# A helical minibinder against a putative amidase domain

The surface covered by this binder is built mostly from loops, with a little helix at one side. It presents a tryptophan, a methionine, a proline and other nonpolar groups, interspersed with an arginine and several threonines. It belongs to a putative amidase domain-containing protein from Bacillota.

Target sequence: MLKETGYRRKDALLYAKQWALSRNPRYLDFENMGGDCTNFASQCIYAGSGVMNYTPTTGWYYNSGWDRTPSWTGVEYLYKFLVGNRSVGPYAVETEEAGAQPGDIVQLGNADGFYHSPVIVYVSPGHIFVAAHTYDAYMRPLDSYIYEKARFLHIQGVRSW

Starting binder, 89 residues: MNEEMFKLALEFIEFHAPNDELKKEAEKVVKKIFAAPDSELKAKVIKKLGVLLFKYSNKIFLAGKDKKKKKKLFKEFIKKLKKLDKKLQ

All structures and outcomes here are computed, not measured, and changes in binding reflect how a structure prediction model rates each variant's interface.

The binder uses its first and third helices. The first lies against the target's Leu28, Met33, Trp66 and Asp67. The third shares Met33 and Trp66 and extends past Arg68 toward Pro70 and Tyr77. Each trial edits the best design so far.

## Phe12Arg/Phe15Trp/Leu53Ile

The binder's Phe12, Phe15 and Leu53 all rest against the target's Trp66, and Phe15 also touches Asp67. For this variant, we'd expect binding to be much weaker than the starting design's, which is kept. No reliable pose emerges, so the new contacts are unknown. Reshaping three neighbours of one tryptophan, and giving one a charge, may disrupt its nonpolar surroundings.

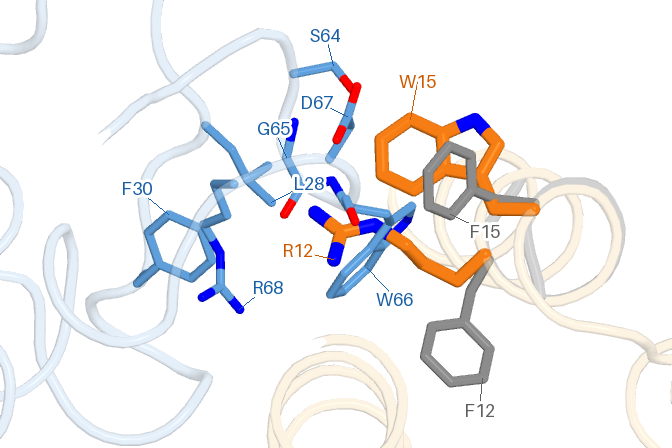
Phe15Trp and Phe12Arg laid onto the earlier pose near the target's Trp66 and Asp67, with old side chains gray, new ones orange and target residues blue. Here and below, any dashes link polar atoms that lie close in one sampled model; the discussion ignores those that don't recur across predictions.

## Phe12Met/Phe15Leu

These edits replace the same two binder rings beside the target's Trp66 with flexible nonpolar chains. The variant is predicted to bind less avidly than the starting design and is dropped. Met12 and Leu15 retain the same partners, so the contacts alone do not explain the decline. Flat rings may fit the tryptophan better at one or both positions.

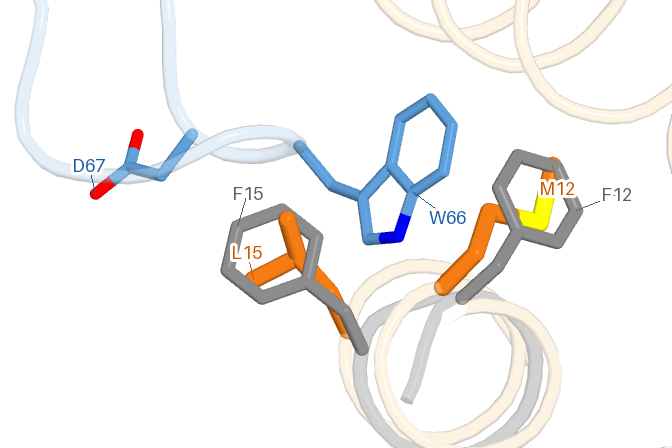
Phe15Leu and Phe12Met with the target's Trp66 and Asp67.

## Phe15Leu/Leu62Ala

The binder's Phe15 touches the target's Trp66 and Asp67, while its Leu62 covers Pro70 and Tyr77. Judged against the starting design, this variant's predicted hold is looser, and it is set aside. Leu15 now reaches only Trp66, and Ala62 merely grazes the target's Thr57, Pro70 and Tyr77. Both smaller side chains probably bury less surface.

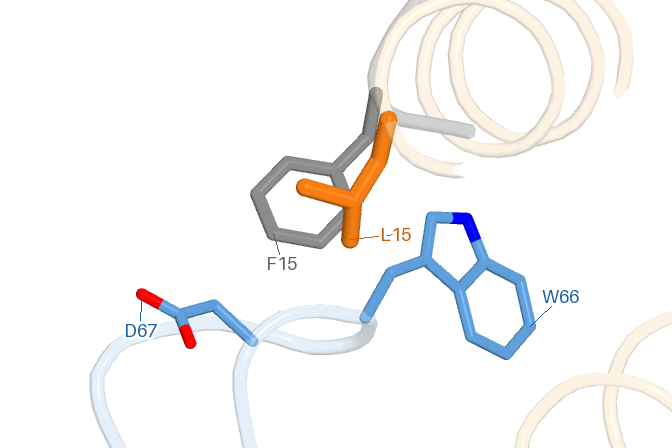
Phe15Leu with the target's Trp66 and Asp67.

## Phe12Tyr/Asn58Tyr

The binder's Phe12 lies against the target's Trp66, and its Asn58 hydrogen bonds to Arg68 and touches Pro70. Phe12Tyr/Asn58Tyr leaves a much weaker predicted binder, so the starting design stays. Tyr12 still meets Trp66, while Tyr58 keeps Pro70 and hydrogen bonds to Thr73 and the backbone of Thr73 and Gly74. However, both binder positions 54 and 58 lose Arg68, which may cost more than the new bonds return.

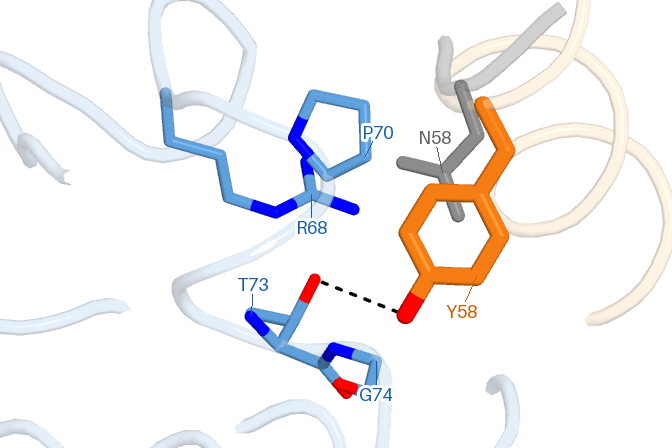
Asn58Tyr with the target's Arg68, Pro70, Thr73 and Gly74.

## Phe12Leu/Phe54Asp

The binder's Phe12 contacts the target's Trp66, and its Phe54 spans Phe30, Met33, Arg68 and Thr73. Set against the starting design, this variant is modelled as a far weaker binder and is discarded. Leu12 keeps Trp66 and Asp54 forms a salt bridge with Arg68, but the pose shifts. The binder's Met5 and Val51 leave Met33, and its Ser57 loses a hydrogen bond to Arg68. A charge is probably a poor substitute for nonpolar cover over Phe30 and Met33.

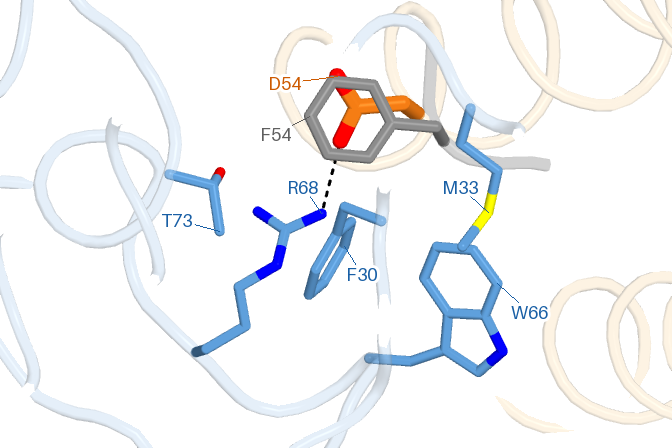
Phe54Asp with the target's Phe30, Met33, Trp66, Arg68 and Thr73.

## Glu14Asp/His16Arg

The binder's Glu14 has no consistent contact with the target, and its His16 only brushes Trp66. The resulting complex is predicted to bind more tightly than the starting one, and both edits are carried forward. Asp14 stays clear of the target and Arg16 still only brushes Trp66, so the contacts leave the gain unexplained.

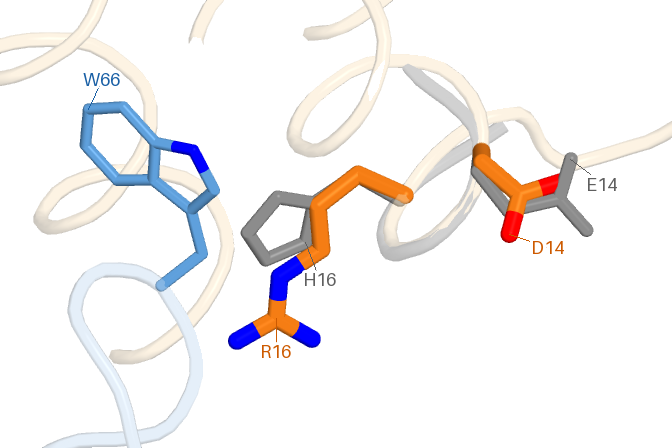
His16Arg and Glu14Asp with the target's Trp66.

## Glu11Leu/Gly50Ile

The binder's Glu11 skims the target's Trp66, and its Gly50 skims Asn32 and Met33. For this variant, we'd expect binding to be far weaker than that of the best design so far, and neither edit is kept. The complex cannot be placed with confidence. A branched side chain may not fit where glycine stood, though Leu11 could also be responsible.

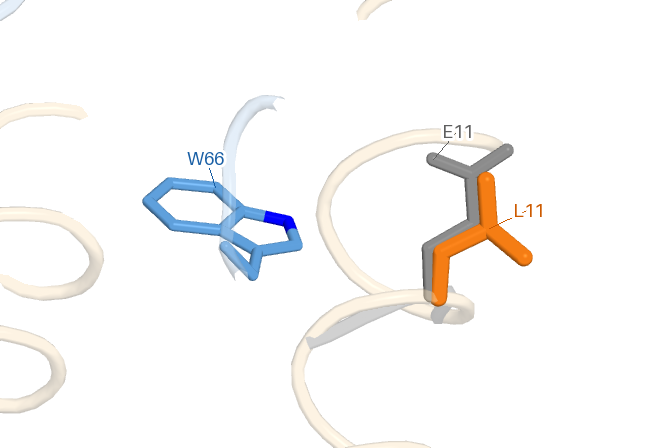
Glu11Leu laid onto the earlier pose beside the target's Trp66.

## Phe15His/Leu53Tyr/Leu62Tyr

The binder's Phe15 and Leu53 flank the target's Trp66, with Phe15 also on Asp67, while its Leu62 lies on Pro70 and Tyr77. The variant is expected to bind far less avidly than the best design so far and is dropped.

His15 keeps only Trp66, Tyr53 trades Trp66 for a hydrogen bond to the backbone of Gly65, and Tyr62 adds the target's Thr57. The binder's Glu4 and Leu8 gain some packing, but Leu8 loses its backbone hydrogen bond to Trp66, and Phe12 and Ser57 no longer pack against that ring. Disturbed packing around the tryptophan is the likely cost.

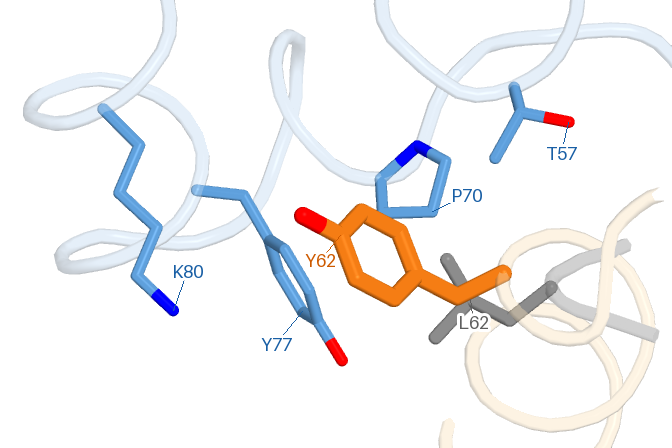
Leu62Tyr with the target's Thr57, Pro70, Tyr77 and Lys80.

## Leu8Ala/Phe54Tyr/Ser57Thr

The binder's Leu8 touches the target's Leu28 and makes a backbone hydrogen bond to Trp66. Its Phe54 covers Phe30, Met33, Arg68 and Thr73, and its Ser57 touches Trp66 and bonds to Arg68. Judged against the best design so far, the variant's computed hold is looser, and it is not kept.

Ala8 only packs against Trp66. Tyr54 hydrogen bonds to Thr73 but leaves Met33, and the binder's Thr57 touches Trp66 and Arg68 without a hydrogen bond. Although the binder's Arg16 gains a bond to the Trp66 backbone, the lost nonpolar contacts and hydrogen bonds may matter more.

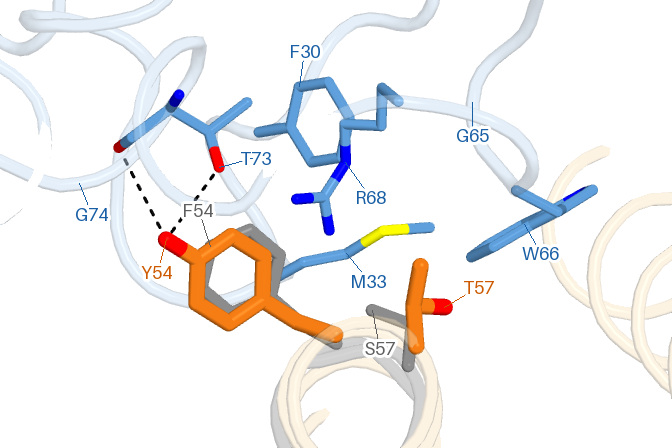
Phe54Tyr and Ser57Thr amid target residues including Phe30, Met33, Trp66, Arg68 and Thr73.

## Ser57Asn/Phe61His

The binder's Ser57 touches the target's Trp66 and bonds to Arg68, while its Phe61 rests on the target's Thr57, Tyr61, Thr69 and Pro70. Ser57Asn/Phe61His leaves a stronger predicted binder, which becomes the best design so far.

Asn57 still packs against Trp66 and now hydrogen bonds to its backbone instead of Arg68, and the binder's Arg16 bonds to that backbone too. His61 gives up the target's Tyr61, keeps the other partners and bonds to the backbone of the target's Thr57. Loops leave backbone groups exposed, and pairing with them while retaining most of the packing plausibly explains the gain.

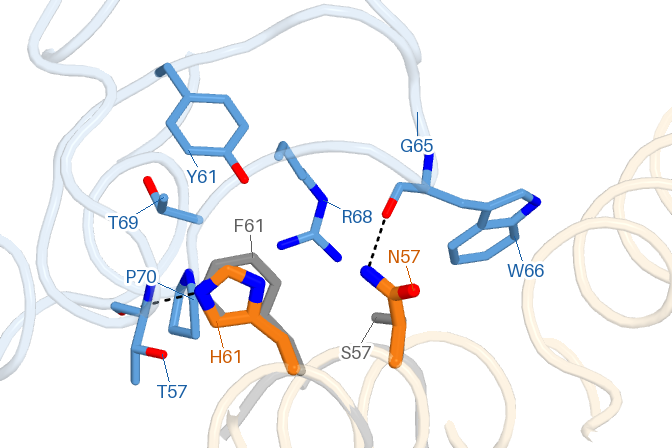
Phe61His and Ser57Asn amid target residues including Thr57, Trp66, Thr69 and Pro70.

## Lys48Glu/Phe54Val/Asn58Asp

The binder's Lys48 makes no lasting target contact. Its Phe54 covers the target's Phe30, Met33, Arg68 and Thr73, and its Asn58 bonds to Arg68 and touches Pro70. Set against the best design so far, this variant is modelled as a stronger binder, and all three edits are carried forward.

Glu48 remains out of contact, and the binder's Arg16 loses its bond to Trp66. Val54 nestles against Phe30, Met33 and Trp66, while Asp58 keeps Pro70 and forms a salt bridge with Arg68. The pair seems to divide the work, with valine on the nonpolar patch and aspartate at the charge, though no edit can be credited alone.

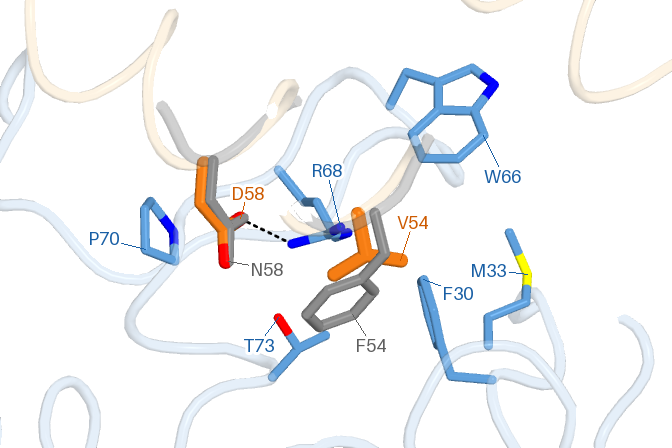
Phe54Val and Asn58Asp amid target residues including Phe30, Met33, Trp66, Arg68 and Pro70.

## Val54Met/His61Met

The binder's Val54 meets the target's Phe30, Met33 and Trp66. Its His61 bonds to the backbone of the target's Thr57 and packs against that residue, Thr69 and Pro70. The edited complex is predicted to bind less tightly than the best design so far, which stands.

Met54 trades Trp66 for Arg68 and Thr73. Met61 bonds to the target's Thr57 through its own backbone but loses Thr69. The binder's Arg16 regains its bond to Trp66, while its Leu8 loses a contact with Met33. Flexible methionines may fit less snugly than the compact valine and polar ring.

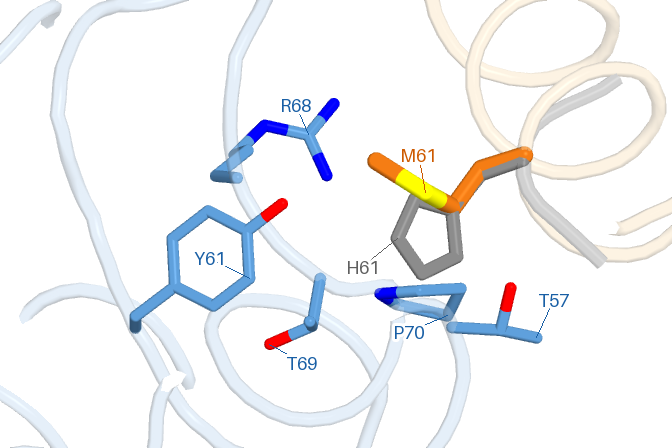
His61Met with the target's Thr57, Tyr61, Arg68, Thr69 and Pro70.

## Gly50Met/Asp58Val

The binder's Gly50 grazes the target's Met33, and its Asp58 pairs with Arg68 and touches Pro70. For this variant, we'd expect binding to be weaker than that of the best design so far, so both edits are dropped. Met50 packs against Met33, but the binder's Met5 loses that contact. Val58 touches Pro70 and Tyr77 and cannot form the salt bridge, whose loss is a plausible cause.

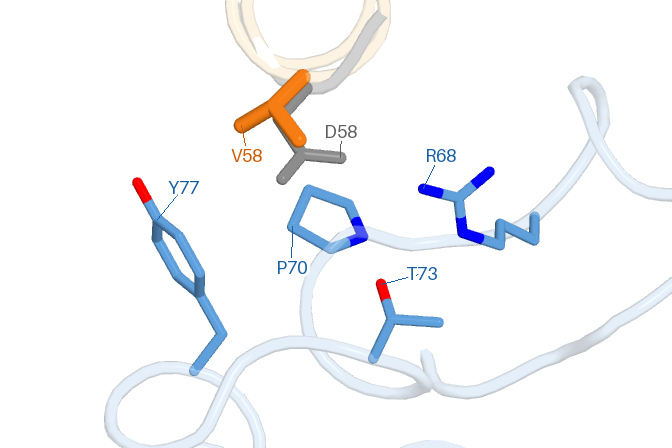
Asp58Val with the target's Arg68, Pro70, Thr73 and Tyr77.

## Leu53Phe/His61Asp

The binder's Leu53 lies against the target's Met33 and Trp66, and its His61 engages the target's Thr57, Thr69 and Pro70. The variant is predicted to bind less avidly than the best design so far and is set aside.

Phe53 keeps both partners, but the binder's Leu8 loses Met33 and its Val54 loses Trp66, suggesting crowding. Asp61 makes a backbone hydrogen bond to the target's Thr57 but packs only against Pro70. Either loss of packing could contribute.

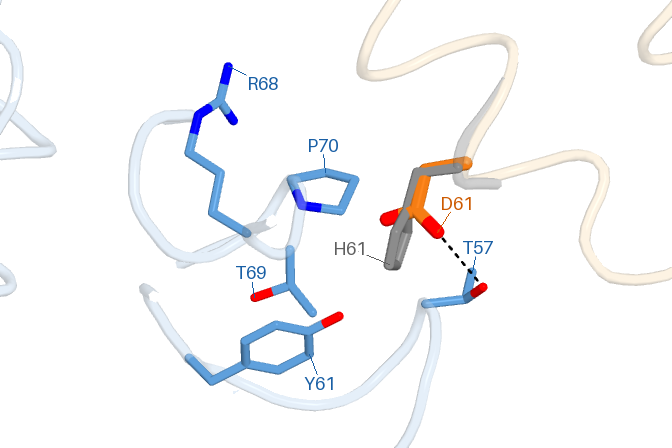
His61Asp with the target's Thr57, Tyr61, Arg68, Thr69 and Pro70.

## Glu11Gln/Phe12Leu

The binder's Glu11 skims the target's Trp66, while its Phe12 packs against it. Judged against the best design so far, the variant's predicted hold is neither firmer nor looser, and the edits are not adopted. Gln11 and Leu12 reproduce the old contacts. Position 12 apparently need not be aromatic here, which suggests that the earlier decline with Phe12Leu/Phe54Asp owed more to the aspartate.

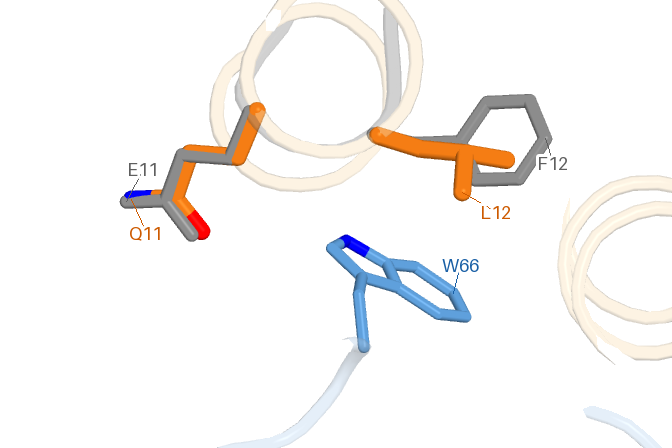
Phe12Leu and Glu11Gln with the target's Trp66.

## Glu11Asp/Lys47Glu

The binder's Glu11 and Lys47 lightly touch the target's Trp66 and Asn32, respectively. Glu11Asp/Lys47Glu leaves a predicted binder about as good as the best design so far, which is retained. Both new side chains remain at the fringe, where shortening one and reversing the other's charge probably matter little.

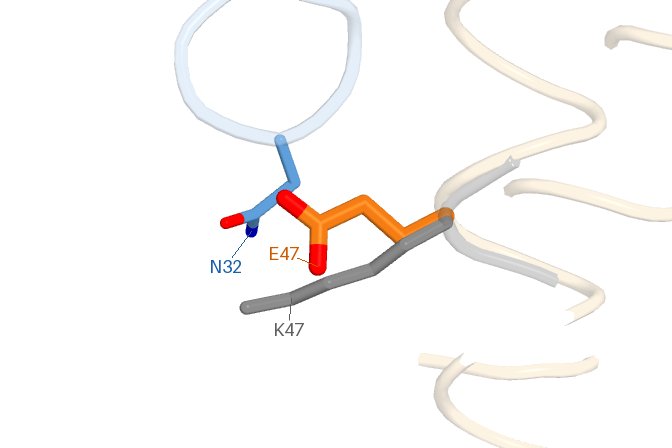
Lys47Glu with the target's Asn32.

## What this target wants from a binder

The best design overall carries Glu14Asp/His16Arg/Lys48Glu/Phe54Val/Ser57Asn/Asn58Asp/Phe61His. Its interface is modelled with confidence, and it is predicted to bind far more strongly than the starting design.

Final sequence: MNEEMFKLALEFIDFRAPNDELKKEAEKVVKKIFAAPDSELKAKVIKELGVLLVKYNDKIHLAGKDKKKKKKLFKEFIKKLKKLDKKLQ

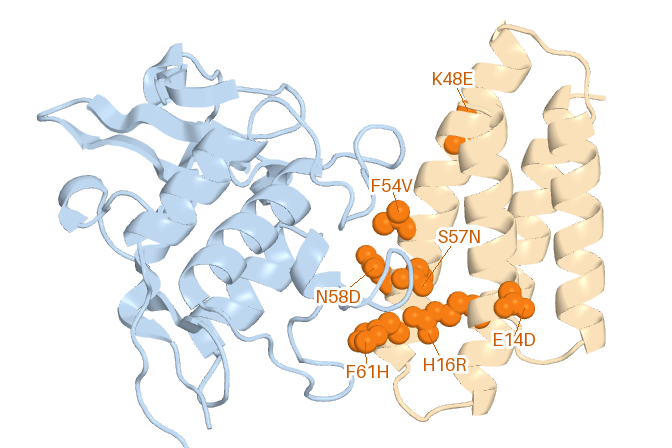
The whole final complex, with the target pale blue, the binder pale orange and the side chains that differ from the start as orange spheres.

Because the edits came in groups, preferences at single positions are inferences. The predictions favor nonpolar cover for the target's Trp66 and Met33. The binder's Phe12, Phe15, Leu53 and Val54 surround the tryptophan, with leucine apparently acceptable at 12. Its Met5, Leu8, Val51, Leu53 and Val54 cover the methionine, and its Leu62 covers the target's Pro70 and Tyr77.

Alongside this packing, they favor well-placed polar groups on the binder: asparagine at 57 for the Trp66 backbone, aspartate at 58 for Arg68, and histidine at 61 for the backbone of the target's Thr57.

They disfavor a charge at binder position 54, bulk at 50, larger rings at 53, a side chain at 58 that abandons Arg68, and replacement of Phe15 or Leu62. New hydrogen bonds do not appear to compensate for disturbed packing around the target's Trp66 and Met33.